The target is HsaB, the reductase subunit of a flavin-dependent monooxygenase.

Target sequence: MSSHLASGIAPERFKKVFRRYPAGVVVVTADAGRGPVGFTATSLTSLSLAPPLVSFGIALTGSSWPTIERASSAVVNFLGAEQEPLARTFATSGIDRFAAPTAWRRLPEGEPVLDGVAGWLRLSIQQIVPAGDHRIVVGRVEEAAHDDGRRPLLFHDGRYLAL

Starting minibinder: SLREKVVRAFEEFFEENRDEFESILGGPIRLLGDVDYEDDSYFFMDDVDVYTFRFSNGSVAEVYFNDDDDDDDDDEMWVYLYRRR

Predicted structure:
């Protein structure tokens, strides 16, 4: 049992400011050999072109962290405007997110990827950096796909929006 | 239940660290008996639950708990303290 006492700005005040910041919606998926996991995130960042790097945050208290901690690879799924239900599924505690009606498949390398997304990145995990109650996961992009026919899903002020 | 586990863990942590809590929150305090629970996933887009504990002086602790199903020794708890407004 590890217990951490944190301090700083009141989280309510911090959260109120961040509700004003619009973000793109992704789902990070992975499988470290014990079944697929995934979670909805708004923390994806492009970091580098040479090498091609991205990062995302993951909560230590989230259900996907034990798998991501062990994983060597992951997929970032860029959700399309029609995929709010999928975003909600991957943000819901205590359910099997990969059960029907979730449509997904495995890449040849074994990673789960969600069907119908606007694009996806297959990552090799390079580094995991401590950041308070989260970790920053840095991934090198090994493979990418996109679908020009899909508009992005956004999140703003607790609401999902289409661009 | 997970709620009962979180309440016990937090109460133990508070009593073991009472002096530090009182230093941060500004004086003698007593933990009140009510605990609120909410799903915080909409704000952070993670499947993260928060438990809120209140103190006699109006201060609050928000507690995030990771229950390791395989090993209780790997459980983790983060405690965020807020002074009253």
């Amino acid at each position: 049992m590890s217990s951490h006492l944190a301090s700083g700005i009141a989280p309510e005040r911090f959260k109120k400011v961040f509700r004003r910041y619009p973000a793109g919606v992704v789902v990070v998926t992975a499988d470290a050999g014990r079944g697929p996991v995934g979670f909805t995130a708004t923390s994806l960042t492009s970091l580098s072109l040479a090498p091609p790097l991205v990062s995302f945050g993951i909560a230590l208290t989230g259900s996907s962290w034990p798998t991501i901690e062990r994983a060597s690879s992951a997929v970032v799924n860029f959700l399309g405007a029609e995929q709010e239900p999928l975003a909600r599924t991957f943000a819901t505690s205590g359910i099997d997110r990969f059960a029907a009606p979730t449509a997904w498949r495995r890449l040849p390398e074994g990673e789960p990827v969600l069907d119908g997304v606007a694009g996806w990145l297959r990552l090799s995990i390079q580094q995991i950096v401590p950041a308070g109650d989260h970790r920053i996961v840095v991934g090198r992009v090994e493979e990418a796909a996109h679908d020009d026919g899909r508009r992005p899903l956004l999140f703003h002020d607790g609401r999902y929006l289409a661009l | 239940s997970l709620r009962e586990k979180v309440v016990r863990a937090f109460e133990e942590f508070f009593e073991e660290n009472r002096d530090e809590f009182e230093s941060i929150l500004g004086g003698p305090i007593r933990l009140l008996g009510d605990v609120d629970y909410e799903d915080d996933s909409y704000f952070f887009m993670d499947d993260v639950d928060v438990y809120t504990f209140r103190f006699s002086n109006g201060s609050v602790a928000e507690v995030y708990f990771n229950d390791d199903d395989d090993d209780d020794d790997d459980d983790e708890m983060w405690v965020y303290l807020y002074r009253r407004r």

Every structure and outcome here comes from computation, and none has been measured in the lab.

## Position 82: phenylalanine

Changing the binder's tyrosine 82 to phenylalanine is expected to hurt, so the starting design remains the reference, the best so far. Tyr82, on the fourth strand, rests against the target's Ala10 and Pro11. Only a hydroxyl is removed, but the variant cannot be placed reliably, leaving the cause unclear.

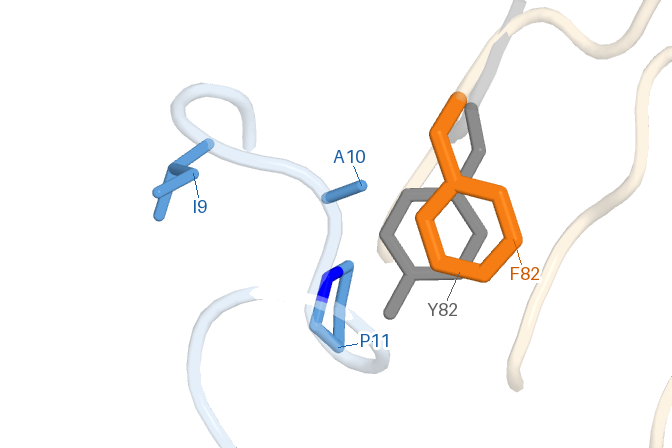
Tyrosine 82 (gray) to phenylalanine (orange), overlaid on the earlier pose, with target Ile9, Ala10 and Pro11 (blue). Here and below, any dashes link polar atoms that lie close in one sampled model; the text follows the consensus of the predictions, so the two can differ.

## Position 62: aspartate

Glutamate 62 to aspartate outperforms in silico and becomes the reference. The shorter third-strand side chain gives up a salt bridge to target Lys15 and only grazes Pro11. Meanwhile, binder Tyr80 trades its hydrogen bond to target Asp133 for one to the Gly8 backbone. The benefit may come from this rearrangement.

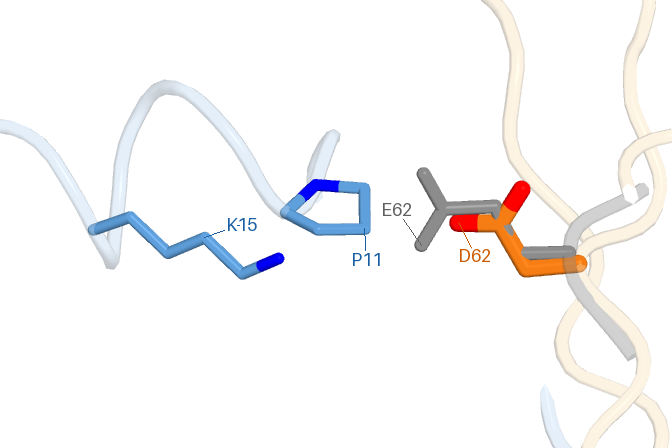
Glutamate 62 to aspartate, with target Pro11 and Lys15.

## Positions 43, 65 and 78

Together, phenylalanine 43 to leucine, phenylalanine 65 to leucine and tryptophan 78 to phenylalanine are expected to help, and all are carried forward.

In a binder loop, Leu43 keeps target Phe14 and Phe18, loses Lys15 and adds a backbone hydrogen bond to Thr42. On the strands, Leu65 still meets target Met1, while Phe78 retains target His4, Leu60 and Asp133. Smaller hydrophobic groups may fit more easily, but no single replacement can take the credit.

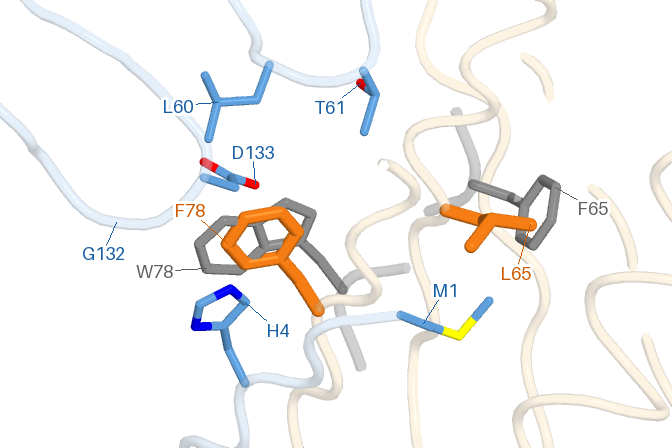
Tryptophan 78 to phenylalanine and phenylalanine 65 to leucine, with target Met1, His4, Leu60 and Asp133.

## Position 73: glutamate

Aspartate 73 to glutamate comes out about level with the reference and is not kept. This loop residue goes from brushing target Met1 to forming a backbone hydrogen bond with it, an interaction that needs no particular side chain.

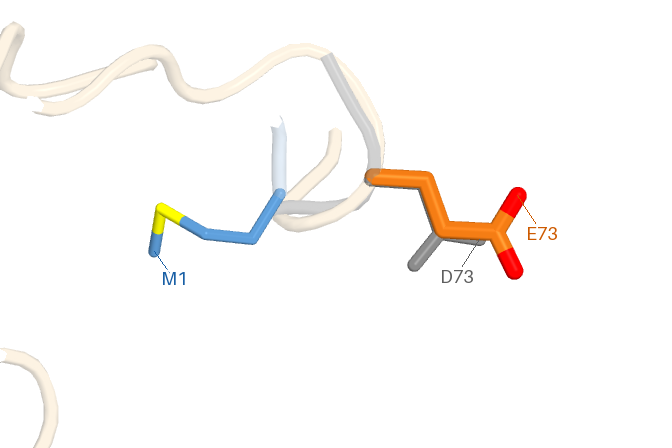
Aspartate 73 to glutamate, with target Met1.

## Position 47: proline

Replacing aspartate 47 with proline makes little predicted difference, and the reference stands. The loop residue's contact spreads from target Ser93 to Ala91 and Thr92, but binder Tyr42 loses target Arg19 and Phe155. Gains and losses may cancel.

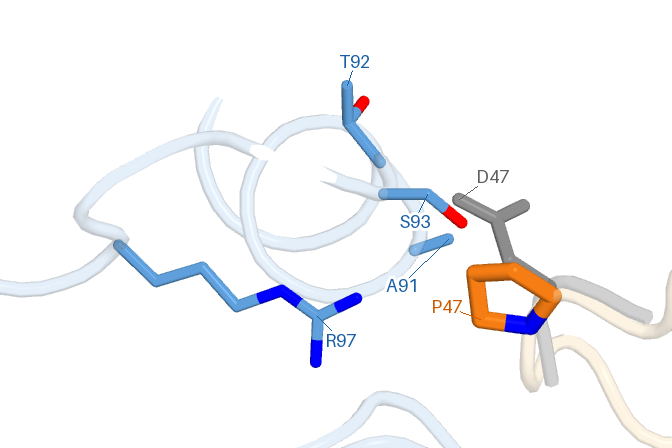
Aspartate 47 to proline, with target Ala91, Thr92, Ser93 and Arg97.

## Position 81: tyrosine

Leucine 81 to tyrosine underperforms badly in silico and is dropped. On the fourth strand, Leu81 touches target Leu5 and Ser7 and pairs with the backbone of Ala6 and Gly8. Tyrosine loses the Gly8 bond, and binder Ile24 parts from Leu5, suggesting that the ring is too bulky here.

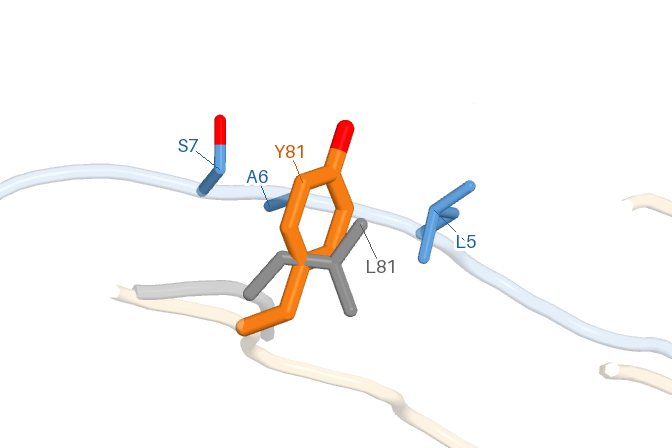
Leucine 81 to tyrosine, with target Leu5, Ala6 and Ser7.

## Position 80: phenylalanine

Switching tyrosine 80 to phenylalanine is expected to hurt, so tyrosine stays. The fourth-strand ring still lies across target Ala6, Ser7, Gly8 and Pro11, but the hydrogen bonds to the backbone of Gly8 and Ile9 disappear. The missing hydroxyl is the likely cause.

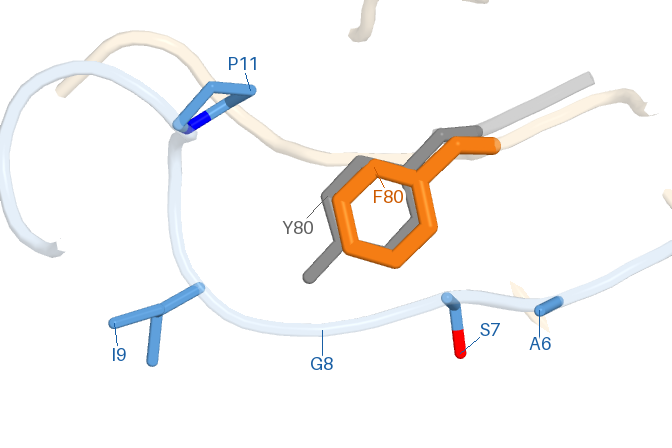
Tyrosine 80 to phenylalanine, with target Ala6 through Ile9 and Pro11.

## Position 13: glutamine

With phenylalanine 13 changed to glutamine, the design underperforms the reference in silico. Phe13 reaches from the first helix to target Ser3 and Leu5. Glutamine hydrogen-bonds to Ser3 but leaves Leu5, apparently a poor exchange for hydrophobic contact.

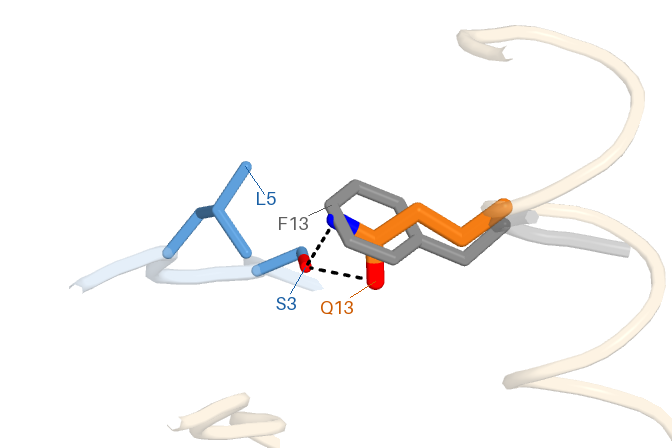
Phenylalanine 13 to glutamine, with target Ser3 and Leu5.

## Position 82: glutamine

Tyrosine 82 to glutamine is expected to hurt greatly and is discarded. As with phenylalanine, there is no dependable model of the complex. Both ring and hydroxyl may matter beside target Ala10 and Pro11, though the contacts cannot show why.

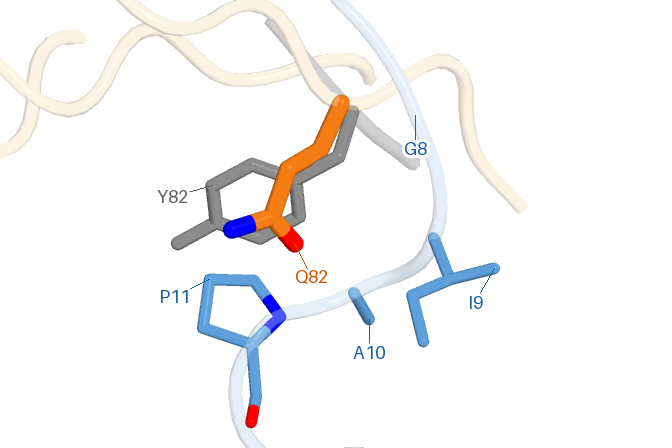
Tyrosine 82 to glutamine, overlaid on the earlier pose, with target Gly8 through Pro11.

## Position 80: asparagine

Changing tyrosine 80 to asparagine underperforms the reference by a wide margin in silico. The short amide only skims target Ala6 through Ile9 and Pro11. Losing the ring's packing as well as the hydrogen bonds probably explains why the cost exceeds phenylalanine's.

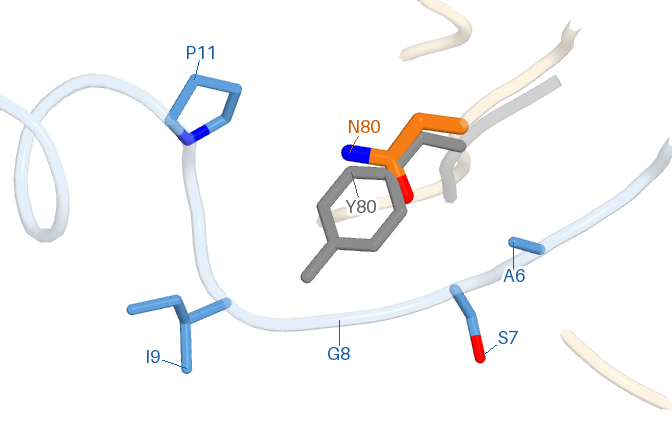
Tyrosine 80 to asparagine, with target Ala6 through Ile9 and Pro11.

## Position 79: leucine

Valine 79 to leucine is expected to hurt severely, so valine remains. Val79 pairs the fourth strand with the backbone of target His4 and Ala6 and touches Leu5. Valine's beta-branched shape favors strands and may support that pairing, but the variant's placement is too uncertain to tell.

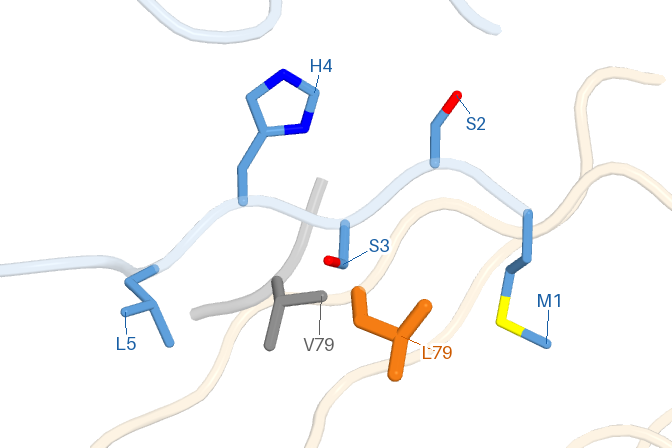
Valine 79 to leucine, with target Met1 through Leu5.

## Position 78: tyrosine

Phenylalanine 78 to tyrosine falls far short of the reference in silico. Phe78 sits among target His4, Leu60 and Asp133, whereas the variant finds no trustworthy position. Since the larger tryptophan also fits here, the hydroxyl is a likelier problem than size alone.

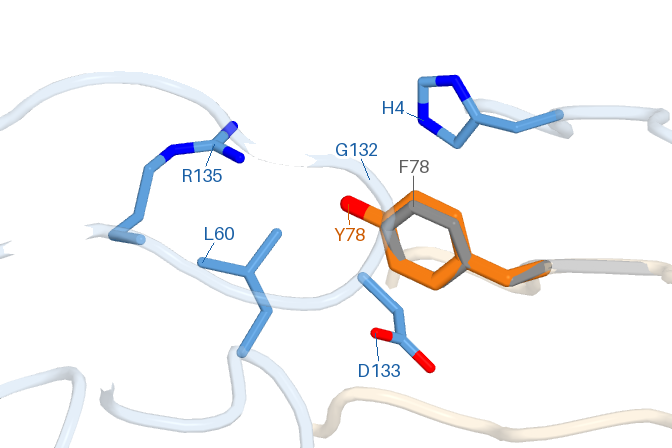
Phenylalanine 78 to tyrosine, overlaid on the earlier pose, with target His4, Leu60, Gly132, Asp133 and Arg135.

## Position 66: alanine

Asparagine 66 to alanine is expected to help and gives the new reference. This third-strand residue keeps touching target Leu60 but loses Thr61 and its hydrogen bond to the Leu60 backbone. Elsewhere, binder Glu76 gains a hydrogen bond to target His4. A smaller side chain may let the surfaces settle together differently.

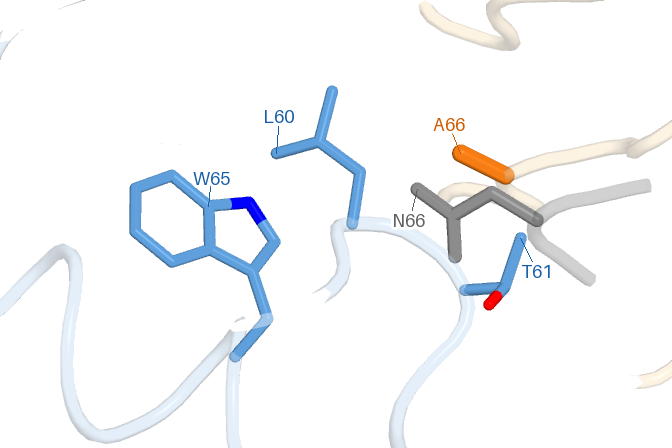
Asparagine 66 to alanine, with target Leu60, Thr61 and Trp65.

## Position 47: asparagine

Aspartate 47 to asparagine roughly ties in silico and is not adopted. In the current reference, Asp47 hydrogen-bonds to target Thr61 and Ser63 and forms a salt bridge with Arg97. Neutral asparagine bonds to target Ser93 instead, suggesting that this loop has comparable alternatives.

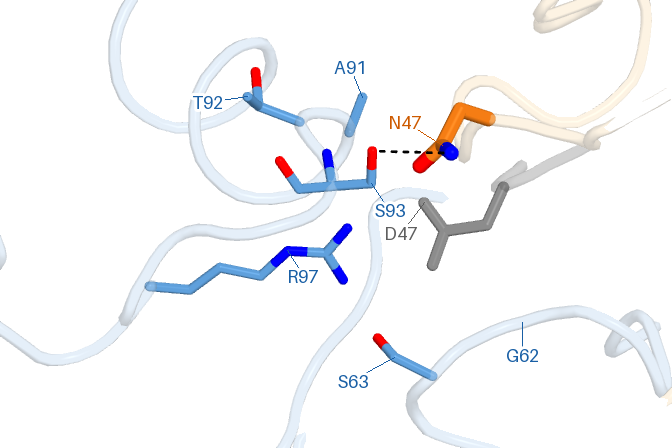
Aspartate 47 to asparagine, with target Gly62, Ser63, Ser93 and Arg97.

## Positions 9, 21 and 72

Combining alanine 9 to proline, phenylalanine 21 to tyrosine and aspartate 72 to proline underperforms in silico, and none is kept. In the first helix, positions 9 and 21 still touch target Met1 and Leu5, respectively, while loop position 72 loses a faint contact with Met1. Proline may strain the helix, but the effects cannot be separated.

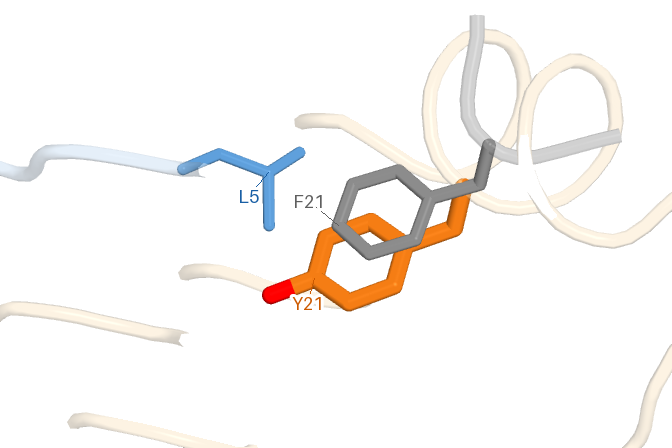
Phenylalanine 21 to tyrosine, with target Leu5.

## Position 75: histidine

Swapping aspartate 75 for histidine is expected to hurt, leaving the reference unchanged. Either loop residue touches target Met1 and pairs with the Ser2 backbone, so local contacts offer no explanation. Binder Ala66 does lose target Leu60, hinting at an indirect effect.

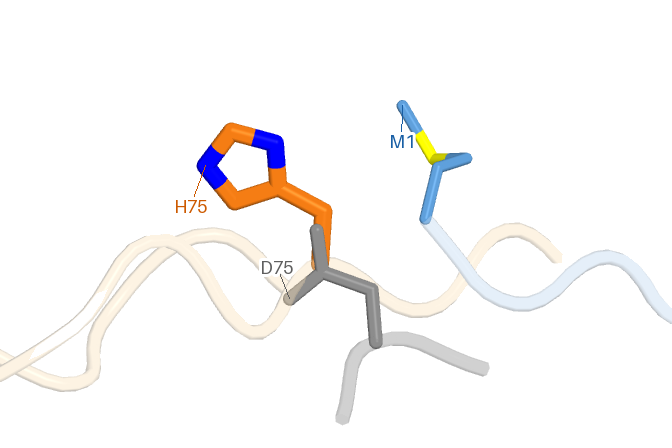
Aspartate 75 to histidine, with target Met1.

## Position 80: leucine

Tyrosine 80 to leucine underperforms in silico and is set aside. Leucine retains target Ser7 and Pro11 but loses contact with Ala6 and Gly8, along with the hydrogen bonds to Gly8 and Ile9. Hydrophobicity alone seems insufficient here.

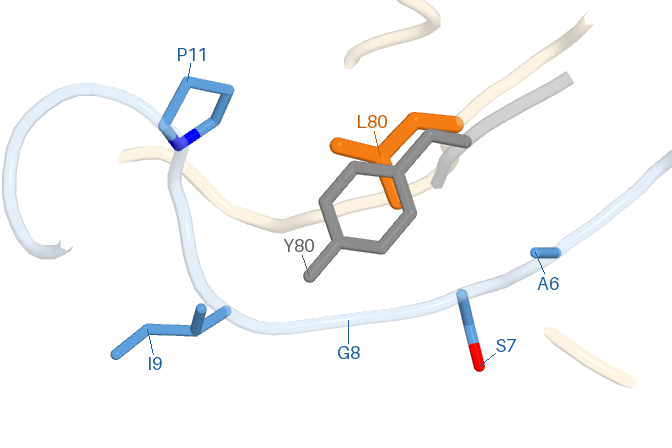
Tyrosine 80 to leucine, with target Ala6 through Ile9 and Pro11.

## What HsaB wants from a binder

The best design is the asparagine 66 to alanine variant, which also carries Leu43, Asp62, Leu65 and Phe78. It far outperforms the start in silico, and its interface is predicted with confidence.

Final sequence: SLREKVVRAFEEFFEENRDEFESILGGPIRLLGDVDYEDDSYLFMDDVDVYTFRFSNGSVADVYLADDDDDDDDDEMFVYLYRRR

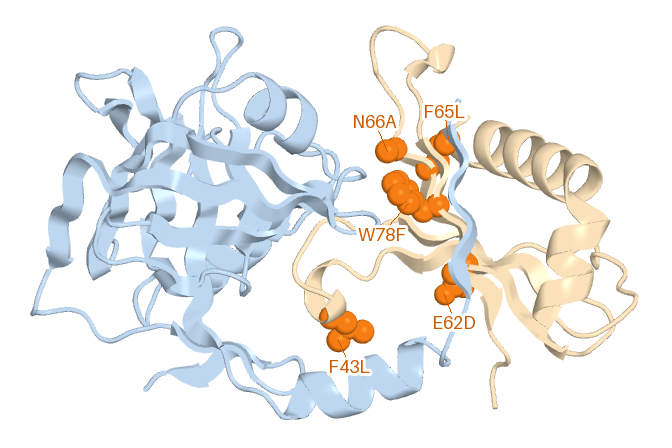
The final complex, with the target pale blue, the binder pale orange and side chains that differ from the start as orange spheres.

The predictions favor a binder strand, Met77 through Leu81, paired with the target's N-terminal backbone from Ser2 to Gly8. Around target Leu5, they prefer the binder's hydrophobic Val79, Leu81 and Phe13. Position 80 does best with tyrosine, whose ring covers the target while its hydroxyl appears to reach the backbone of Gly8 and Ile9. Tyrosine is also preferred at 82, beside target Ala10 and Pro11.

Around this core, the predictions favor smaller binder residues: aspartate at 62, alanine at 66 and, as a group, leucines at 43 and 65 with phenylalanine at 78. Loop positions 47 and 73 tolerate the replacements tried.

The models argue against extra bulk at binder positions 79 and 81, tyrosine at 78, glutamine at 13, histidine at 75, and giving up the tyrosine at 80 or 82.